# Mutating a minibinder against a Rhizobiaceae DUF3892 protein

The target was a DUF3892 domain-containing protein from Rhizobiaceae.

Target sequence: MAKVRYIDHDGAADEVKIFGVVFKDGEVTEVSNDVAIRLFGNRYFEAADKETASENDDVTLEAVHRGRGTYAIISGDKVVKDGLSKEDSEAFNAMSDEDKAEYVN

Starting binder sequence: SEYEKMTDAELEIMFEDNLNELDALVQKKDGKIAKQMESLIAKVYDVMDTDPKAAESYLNQVLSLAKQAGEKDIVEKAEINIYIAKLMQ

The two are predicted to dock like this:
């Protein structure tokens, strides 16, 4: 589960219903990790938790597409690093789990 | 379908979600046609907030290139984005 906040930048809607979830402007909403990853690429949503569980020993790291030709490294439900190129993303995903952990530390 | 019931704000969010998937599909491809589609998608991102008609025009060019290249998954995703772009107008 991850926490996201909907921000109504344009004043167009004080709430939206997306992926079966109702989001109210400025409010933090808890969503599944799959939904959170999709929303992190959207300009109307931002991560709303200061993730602590994703920093545990058994954290899976991967580089995922964010849109606009950019990629981000995620740890479970938390964005660890963003603004990667396609080439950087491919290089990261080819690393061993140990090398990935060293790269982001 | 479900997009026709959405508000303008919901349509814009869903348009970007689908556009991110289209961009990801194109990013996986190599070659001149893929680079042309990539450039057009960048233009879609640039205009989507203010000019959905221009976004539709760029997406039609992506669709044409995808059809020429035989990229069925890119064709399907481009068609969805075109449909949403029309609803945003």
């Amino acid at each position: 589960m991850a926490k996201v906040r909907y921000i109504d930048h344009d004043g167009a809607a004080d709430e939206v219903k997306i992926f079966g979830v109702v989001f109210k402007d400025g409010e933090v909403t808890e969503v599944s990790n799959d939904v959170a990853i999709r929303l992190f690429g959207n300009r109307y949503f931002e991560a709303a938790d200061k993730e602590t569980a994703s920093e545990n020993d058994d954290v899976t790291l991967e580089a995922v597409h964010r849109g606009r030709g950019t990629y981000a490294i995620i740890s479970g439900d938390k964005v660890v690093k963003d603004g990667l190129s396609k080439e950087d993303s491919e290089a990261f995903n080819a690393m061993s789990d140990e090398d990935k952990a060293e790269y982001v530390n | 379908s479900e997009y026709e019931k959405m508000t303008d704000a919901e349509l814009e969010i869903m348009f970007e979600d689908n556009l991110n998937e289209l961009d990801a599909l194109v990013q996986k491809k190599d070659g001149k046609i893929a680079k042309q589609m990539e450039s057009l998608i960048a233009k879609v991102y640039d205009v989507m907030d203010t000019d959905p008609k221009a976004a539709e025009s760029y997406l039609n060019q992506v669709l044409s290139l995808a059809k020429q290249a035989g990229e069925k998954d890119i064709v399907e995703k481009a068609e969805i984005n075109i449909y949403i772009a029309k609803l945003m107008q």

Every structure here, and every gain, loss or lack of change in binding, was computed rather than measured.

## The binder's surface and the edge near target Lys86

With p.Lys43Gln, predicted binding held steady. Binder Lys43, in helix 2, had no lasting contact with the target, and neither did glutamine, so the positive charge seemed dispensable. The starting sequence remained the working design.

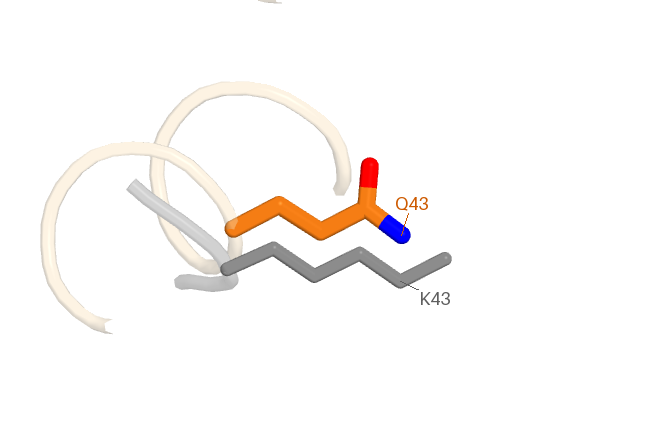
The p.Lys43Gln site, with the old side chain gray and the new one orange; target residues, blue in close-ups, are too distant to appear here. Only one of the repeated predictions is pictured each time, with dashes for its possible hydrogen bonds; the text goes by what most predictions agree on, which may be fewer bonds.

The p.Gln27Asn mutation was expected to leave the complex about as strong as before. In binder helix 1, Gln27 had hydrogen-bonded through its backbone to target Lys86. The shorter asparagine only grazed target His65, Tyr71 and Lys86, and the backbone of binder Asn20 lost its bond to target His65. These bonds apparently contributed little, and the mutation was not kept.

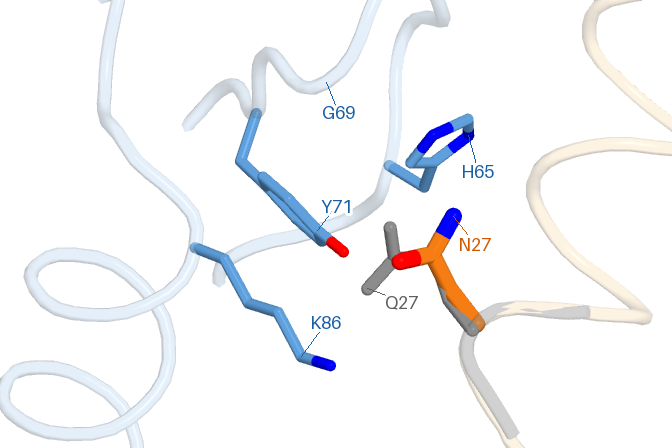
The p.Gln27Asn site beside target His65, Gly69, Tyr71 and Lys86.

Predicted affinity for the p.Gln27Gly mutant stayed about the same. Glycine preserved the backbone bond to target Lys86, which needs no side chain, and binder Glu16 gained a hydrogen bond to the backbone of target Arg43. The glutamine side chain looked unimportant, though it stayed in the working design.

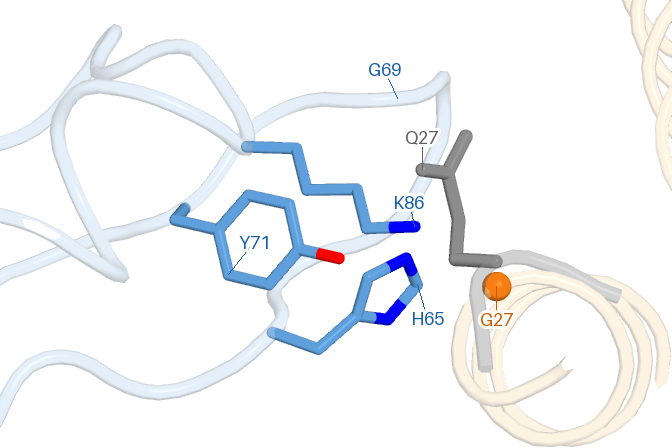
The p.Gln27Gly site with target His65, Gly69, Tyr71 and Lys86.

## Along helix 1 and the loop beyond it

Benchmarked against the working design, p.Glu10Ile + p.Glu16Tyr + p.Glu21Phe + p.Gln27His ranked far lower for predicted binding. The mutant could not be placed reliably on the target, so its contacts were unknown. It lacked three helix 1 carboxylates: binder Glu10 had bonded to the backbone of target Lys17, while binder Glu16 and Glu21 had formed salt bridges with target Arg68 and Arg38, respectively. Losing these was a plausible cause, but no single mutation could be blamed, and all four were dropped.

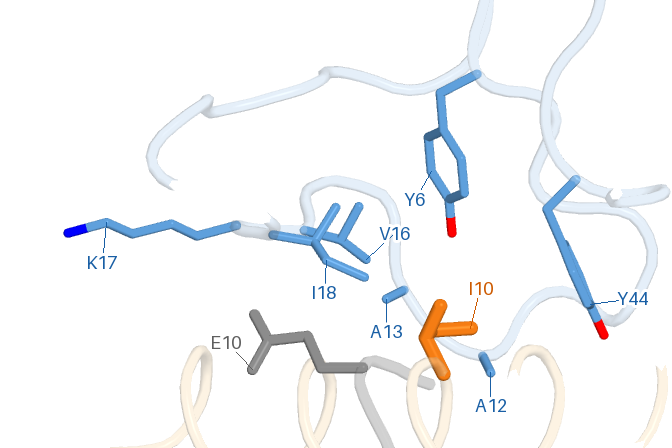
The p.Glu10Ile site of the combined mutant, with target residues including Val16, Lys17, Ile18 and Tyr44.

Modelled engagement of the target by p.Asp30Trp persisted essentially unchanged. Binder Asp30, in a loop, had only brushed target Lys86, and the large indole found no stable partner. Binder Glu16 again picked up a bond to the backbone of target Arg43, without evident benefit. Aspartate was retained.

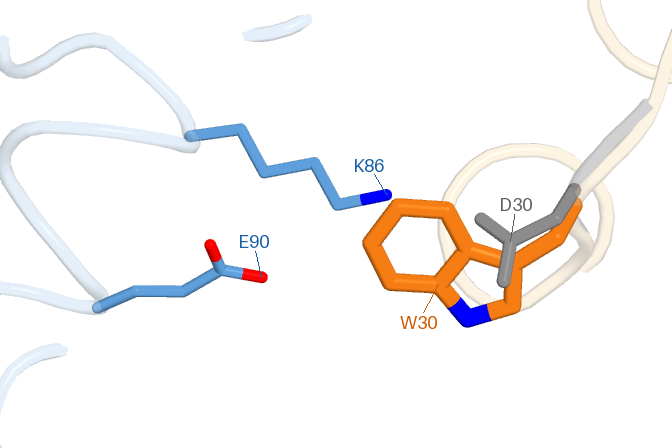
The p.Asp30Trp site near target Lys86 and Glu90.

## The target surface from Arg38 to Tyr44

Placed in the working design, p.Glu16Met shifted predicted binding unfavorably. Binder Glu16, in helix 1, had rested against target Asn42 and formed a salt bridge with target Arg68. Methionine made only glancing contact with either, and the backbone bond from binder Asn20 to target His65 disappeared. An uncharged side chain probably had little to offer this polar, arginine-rich patch, and glutamate stayed.

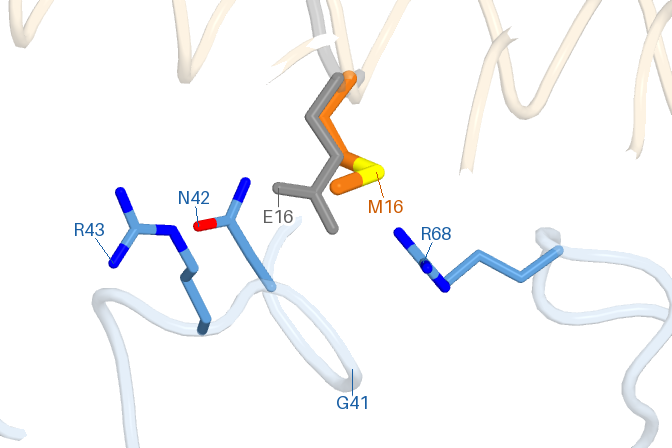
The p.Glu16Met site among target Gly41, Asn42, Arg43 and Arg68.

With p.Glu12Ile, computed binding improved. Binder Glu12, in helix 1, had made a salt bridge with target Arg43 and both hydrogen-bonded to and leaned on target Tyr44, but it also sat close to the like charge of target Asp10. Isoleucine kept only the packing against the tyrosine, while binder Glu16 settled against target Arg43 and bonded to its backbone. Relieving the repulsion and offering the aromatic ring a nonpolar neighbor may have outweighed the lost polar bonds. This mutant became the working design.

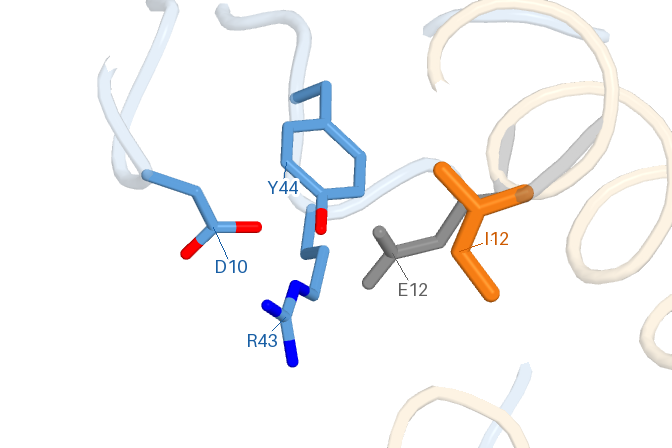
The p.Glu12Ile site beside target Asp10, Arg43 and Tyr44.

The p.Asp17Thr mutation was expected to strengthen the complex. Binder Asp17, midway along helix 1, had formed a salt bridge with target Arg38; threonine instead lay against that arginine and hydrogen-bonded to target Asn42. Binder Asn18 gained a hydrogen bond to target Arg38, and binder Glu16 a salt bridge with target Arg43.

There were costs: binder Lys77 came near the like charge of target Arg38, and binder Asn20 lost a bond to the backbone of target Arg66. On balance, a small side chain bearing both a methyl and a hydroxyl seemed to support a better network than the charge pair had. The mutation was carried forward.

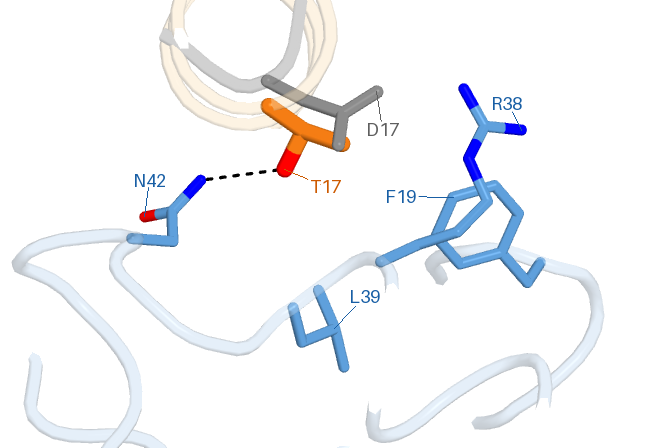
The p.Asp17Thr site with target Phe19, Arg38, Leu39 and Asn42.

## The hydrophobic patch and the periphery

Predicted affinity for the p.Lys5Asn mutant stayed level. Position 5 lay in a loop near the binder's amino terminus, where neither side chain held a contact with the target. The working design was left as it was.

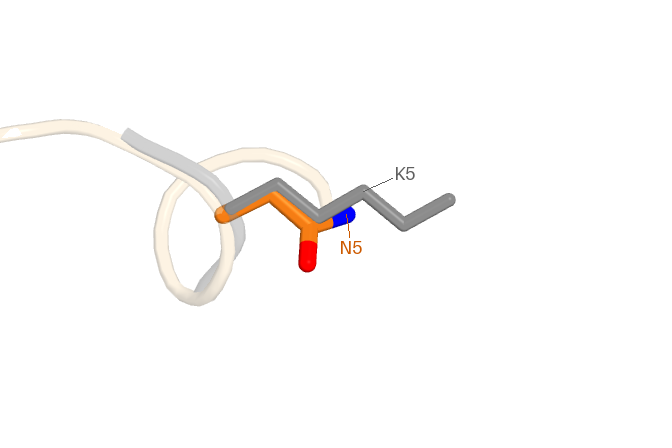
The p.Lys5Asn site, with no target residue near enough to draw.

Compared with the working design, p.Ile13Met ranked lower for predicted binding. Binder Ile13, in helix 1, had nestled among target Val16, Ile18, Tyr44 and Phe45, with its backbone bonded to target Asn42. Methionine kept most of this but reached target Tyr6 and lost target Ile18. A new bond from binder Thr17 to the backbone of target Arg38 did not compensate. The compact, branched isoleucine probably fitted the patch better than a long, flexible chain, and it was retained.

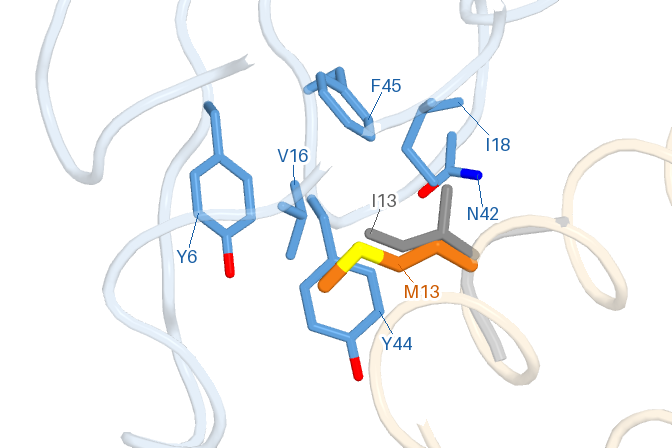
The p.Ile13Met site among target Tyr6, Val16, Ile18, Tyr44 and Phe45.

Computed engagement of the target by p.Glu76Arg remained much the same. This reversed a charge in binder helix 4, but neither residue had a persistent target partner, which likely explained the indifference. The mutation was not adopted.

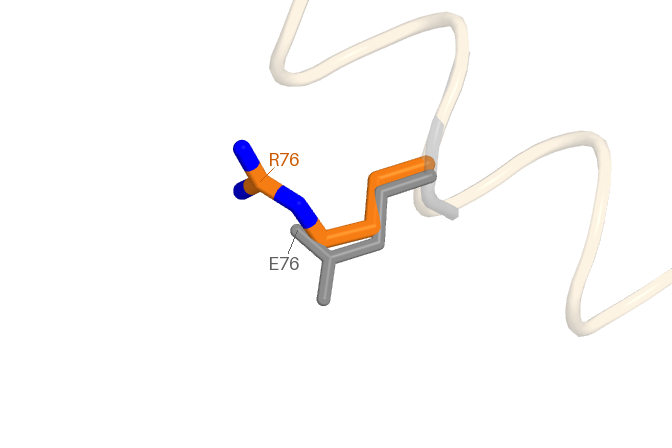
The p.Glu76Arg site, with no target residue in drawing range.

Introduced together, p.Lys5Asn + p.Asp8Pro + p.Asp23Thr + p.Gln27Asn shifted predicted binding favorably. Binder positions 5 and 8 had no stable target contact before or after. In helix 1, binder Asp23 had packed against target His65 and hydrogen-bonded to it and to the backbone of target Gly69. Threonine gave up these contacts, and binder Asn27 lacked the earlier backbone bond to target Lys86.

The contacts therefore did not explain the gain. Proline can suit the start of a helix, where position 8 sat, but neither it nor the threonine was tested alone, and the other two mutations had been neutral singly in earlier backgrounds. All four entered the working design.

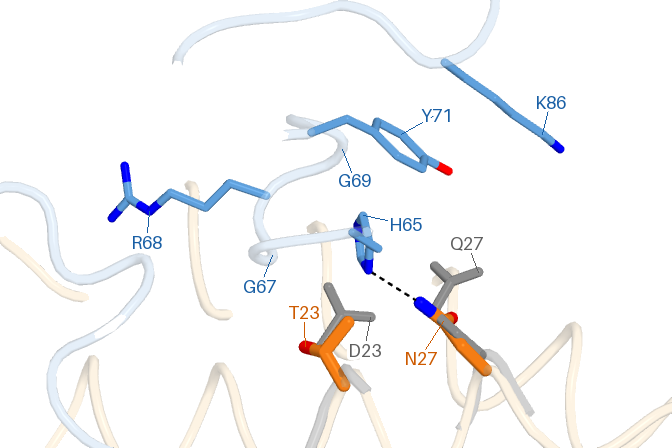
The p.Asp23Thr + p.Gln27Asn sites, with target residues including His65, Gly69, Tyr71 and Lys86.

## The middle of helix 1, opposite target Asn42

With p.Glu16Phe, predicted binding weakened. In the working design, binder Glu16 lay against target Asn42 and Arg43, making both a salt bridge with that arginine and a hydrogen bond to its backbone. Phenylalanine kept the packing and extended it to target Tyr44, but could form neither polar bond. As with methionine, nonpolar surface appeared a poor substitute for the carboxylate, and the mutant was set aside.

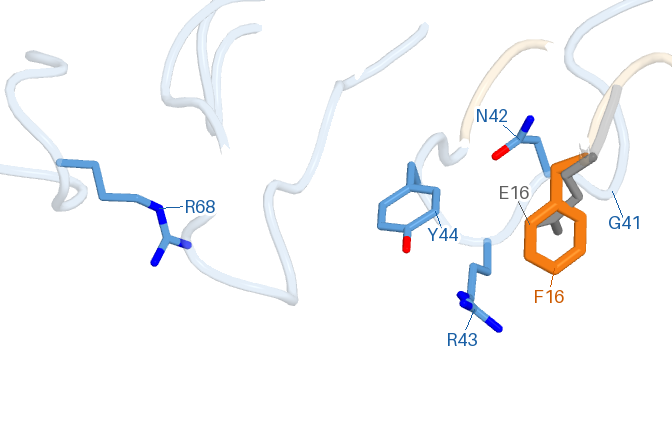
The p.Glu16Phe site beside target Asn42, Arg43, Tyr44 and Arg68.

The p.Thr17His mutation was expected to weaken the complex greatly. Histidine touched target Phe19 and Arg38 and bonded to the arginine's backbone, but lacked threonine's hydrogen bond to target Asn42. Target Arg38 also lost its hydrogen bond with binder Asn18 and its salt bridge with binder Glu21.

Several changes looked helpful: binder Lys77 no longer lay near target Arg38, binder Thr23 met target His65, and binder Glu16 and Glu38 formed salt bridges with target Arg68 and Lys86, respectively. These were evidently outweighed, perhaps because the bulkier ring disrupted the network around target Arg38. Threonine stayed.

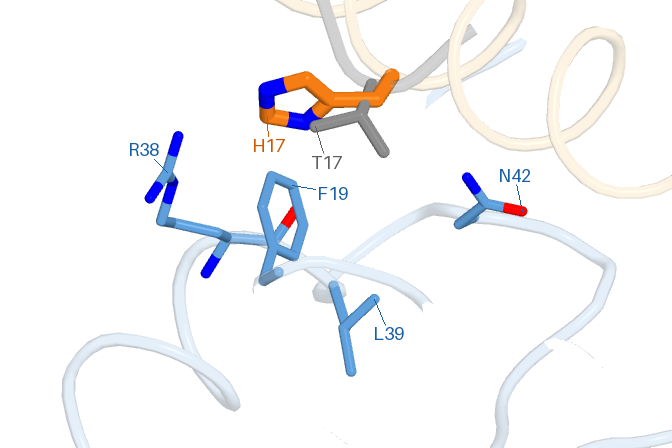
The p.Thr17His site with target Phe19, Arg38, Leu39 and Asn42.

## Helix 1 against the target strand at Val16 to Ile18

Predicted affinity for the p.Glu10Phe mutant went down sharply. Binder Glu10 had stretched along target Val16, Lys17 and Ile18 and hydrogen-bonded to the lysine's backbone. Phenylalanine retained contact only with target Ile18. Despite its hydrophobic side chains, this strand seemed to need a hydrogen-bond partner, which a phenyl ring could not supply. The mutation was rejected.

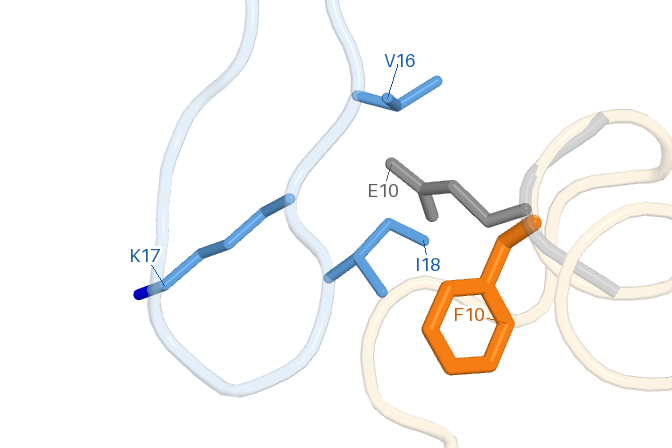
The p.Glu10Phe site against target Val16, Lys17 and Ile18.

Set against the working design, p.Ile13Phe ranked far lower for modelled binding. No trustworthy bound arrangement emerged, so the new contacts could not be read. Isoleucine had fitted among target Val16, Ile18, Tyr44 and Phe45, where a rigid ring may have been too large. Together with the methionine result, this suggested that shape mattered as well as hydrophobicity. Isoleucine was kept.

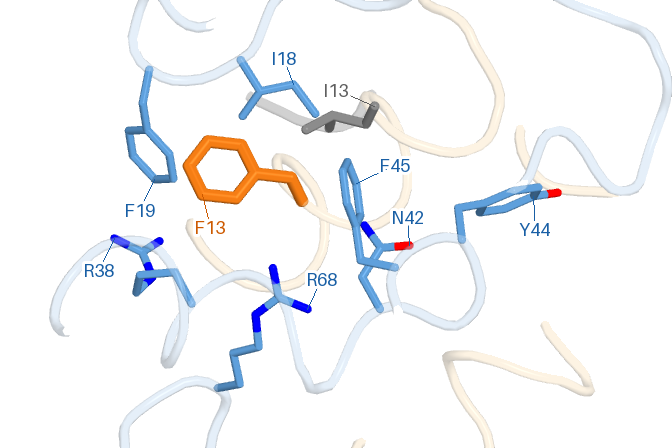
The p.Ile13Phe site, with target residues including Ile18, Phe19, Tyr44 and Phe45.

Predicted engagement of the target by p.Ile12Phe + p.Ile13Trp + p.Glu21Tyr + p.Asn27Thr waned severely. The binder's placement was again uncertain. The mutations replaced binder Ile12 at target Tyr44, binder Ile13 in the hydrophobic patch, and binder Glu21 at target Arg38; binder Asn27 had held no lasting contact. Tryptophan was a reasonable suspect, given the effect of phenylalanine at position 13, but its share was not isolated. None of the four was carried forward.

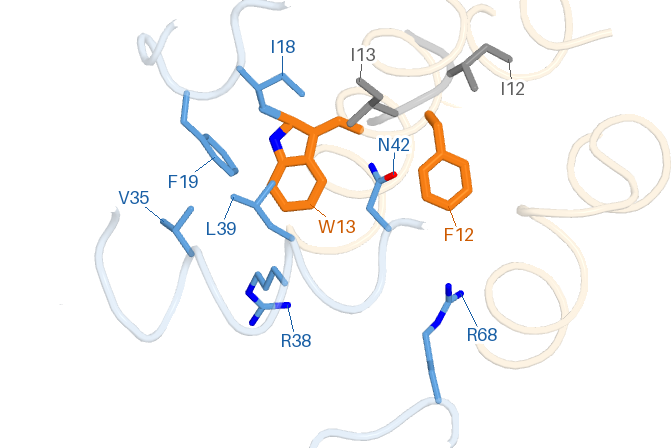
The p.Ile12Phe + p.Ile13Trp sites, with target residues including Ile18, Phe19, Arg38 and Asn42.

Placed alone in the working design, p.Glu10Ile shifted computed binding very unfavorably. Isoleucine touched only target Val16, giving up glutamate's contacts with target Lys17 and Ile18, including the bond to the strand's backbone. Binder Met14 also lost contact with target Ile18. The short, nonpolar chain apparently lacked both the reach and the bonding capacity of glutamate, and it was discarded.

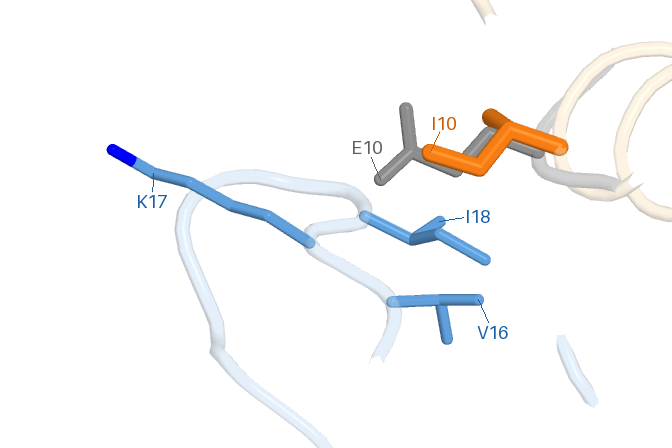
The p.Glu10Ile site against target Val16, Lys17 and Ile18.

With p.Glu10Arg, predicted binding weakened drastically. The modelling gave no dependable complex from which to read contacts. Arginine is long and polar, but its side chain donates hydrogen bonds, whereas glutamate had presumably accepted one from the backbone of target Lys17. A missing acceptor would fit the phenylalanine and isoleucine results too. Glutamate remained.

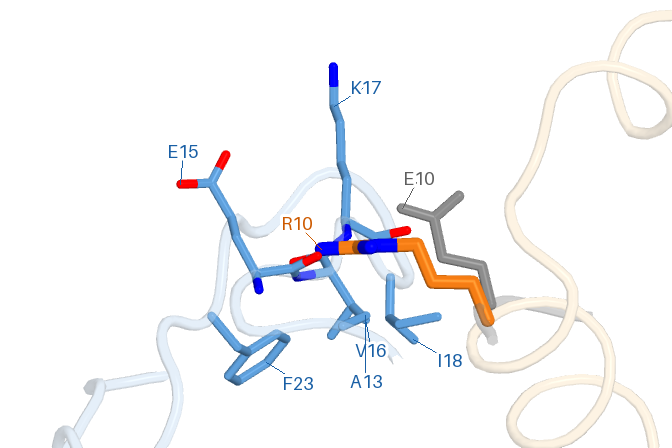
The p.Glu10Arg mutant laid onto the earlier design's pose, with target residues including Glu15, Val16, Lys17 and Ile18.

## The whole interface

The best design overall carried p.Lys5Asn + p.Asp8Pro + p.Glu12Ile + p.Asp17Thr + p.Asp23Thr + p.Gln27Asn. It ranked far above the starting design for predicted binding, and its interface was modelled with confidence.

Final binder sequence: SEYENMTPAELIIMFETNLNELTALVNKKDGKIAKQMESLIAKVYDVMDTDPKAAESYLNQVLSLAKQAGEKDIVEKAEINIYIAKLMQ

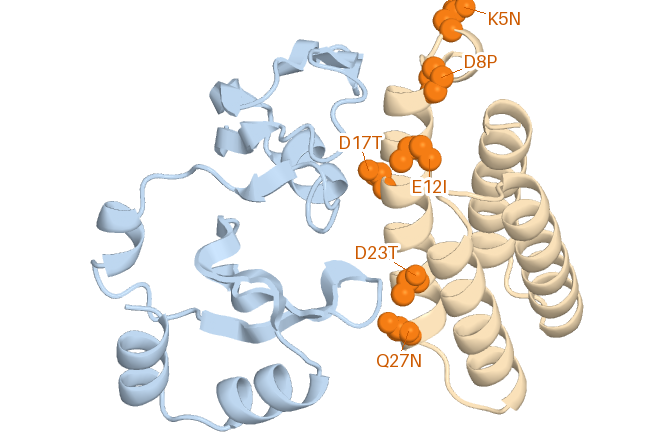
The whole final complex, with the target pale blue, the binder pale orange, and side chains that differ from the start as orange spheres.

The predictions favored an interface carried by binder helix 1. At position 10 they favored glutamate, lying along the target strand and bonding to the backbone of target Lys17. At position 13 they favored the compact isoleucine among target Val16, Ile18, Tyr44 and Phe45. Beside it, binder Ile12 suited target Tyr44 better than an acid close to target Asp10 did, while binder Met14, never mutated, covered target Ile18 and Phe19.

Farther along the helix, the preference turned polar: a carboxylate at binder position 16 for target Arg43, and a small, hydroxyl-bearing threonine at position 17 for target Arg38 and Asn42. Binder Asn18 and Glu21 also held target Arg38, binder Asn20 bonded to the backbone of target Gly41, and binder Asp49, in a loop, paired with target Arg43, though none of these was tested alone.

Single mutations at binder positions 5, 27, 30, 43 and 76 made little predicted difference, and the contacts with target His65 and Lys86 appeared dispensable. The predictions favored avoiding nonpolar or positive replacements at binder position 10, longer or aromatic side chains at 13, nonpolar ones at 16, and a bulky ring such as histidine at 17.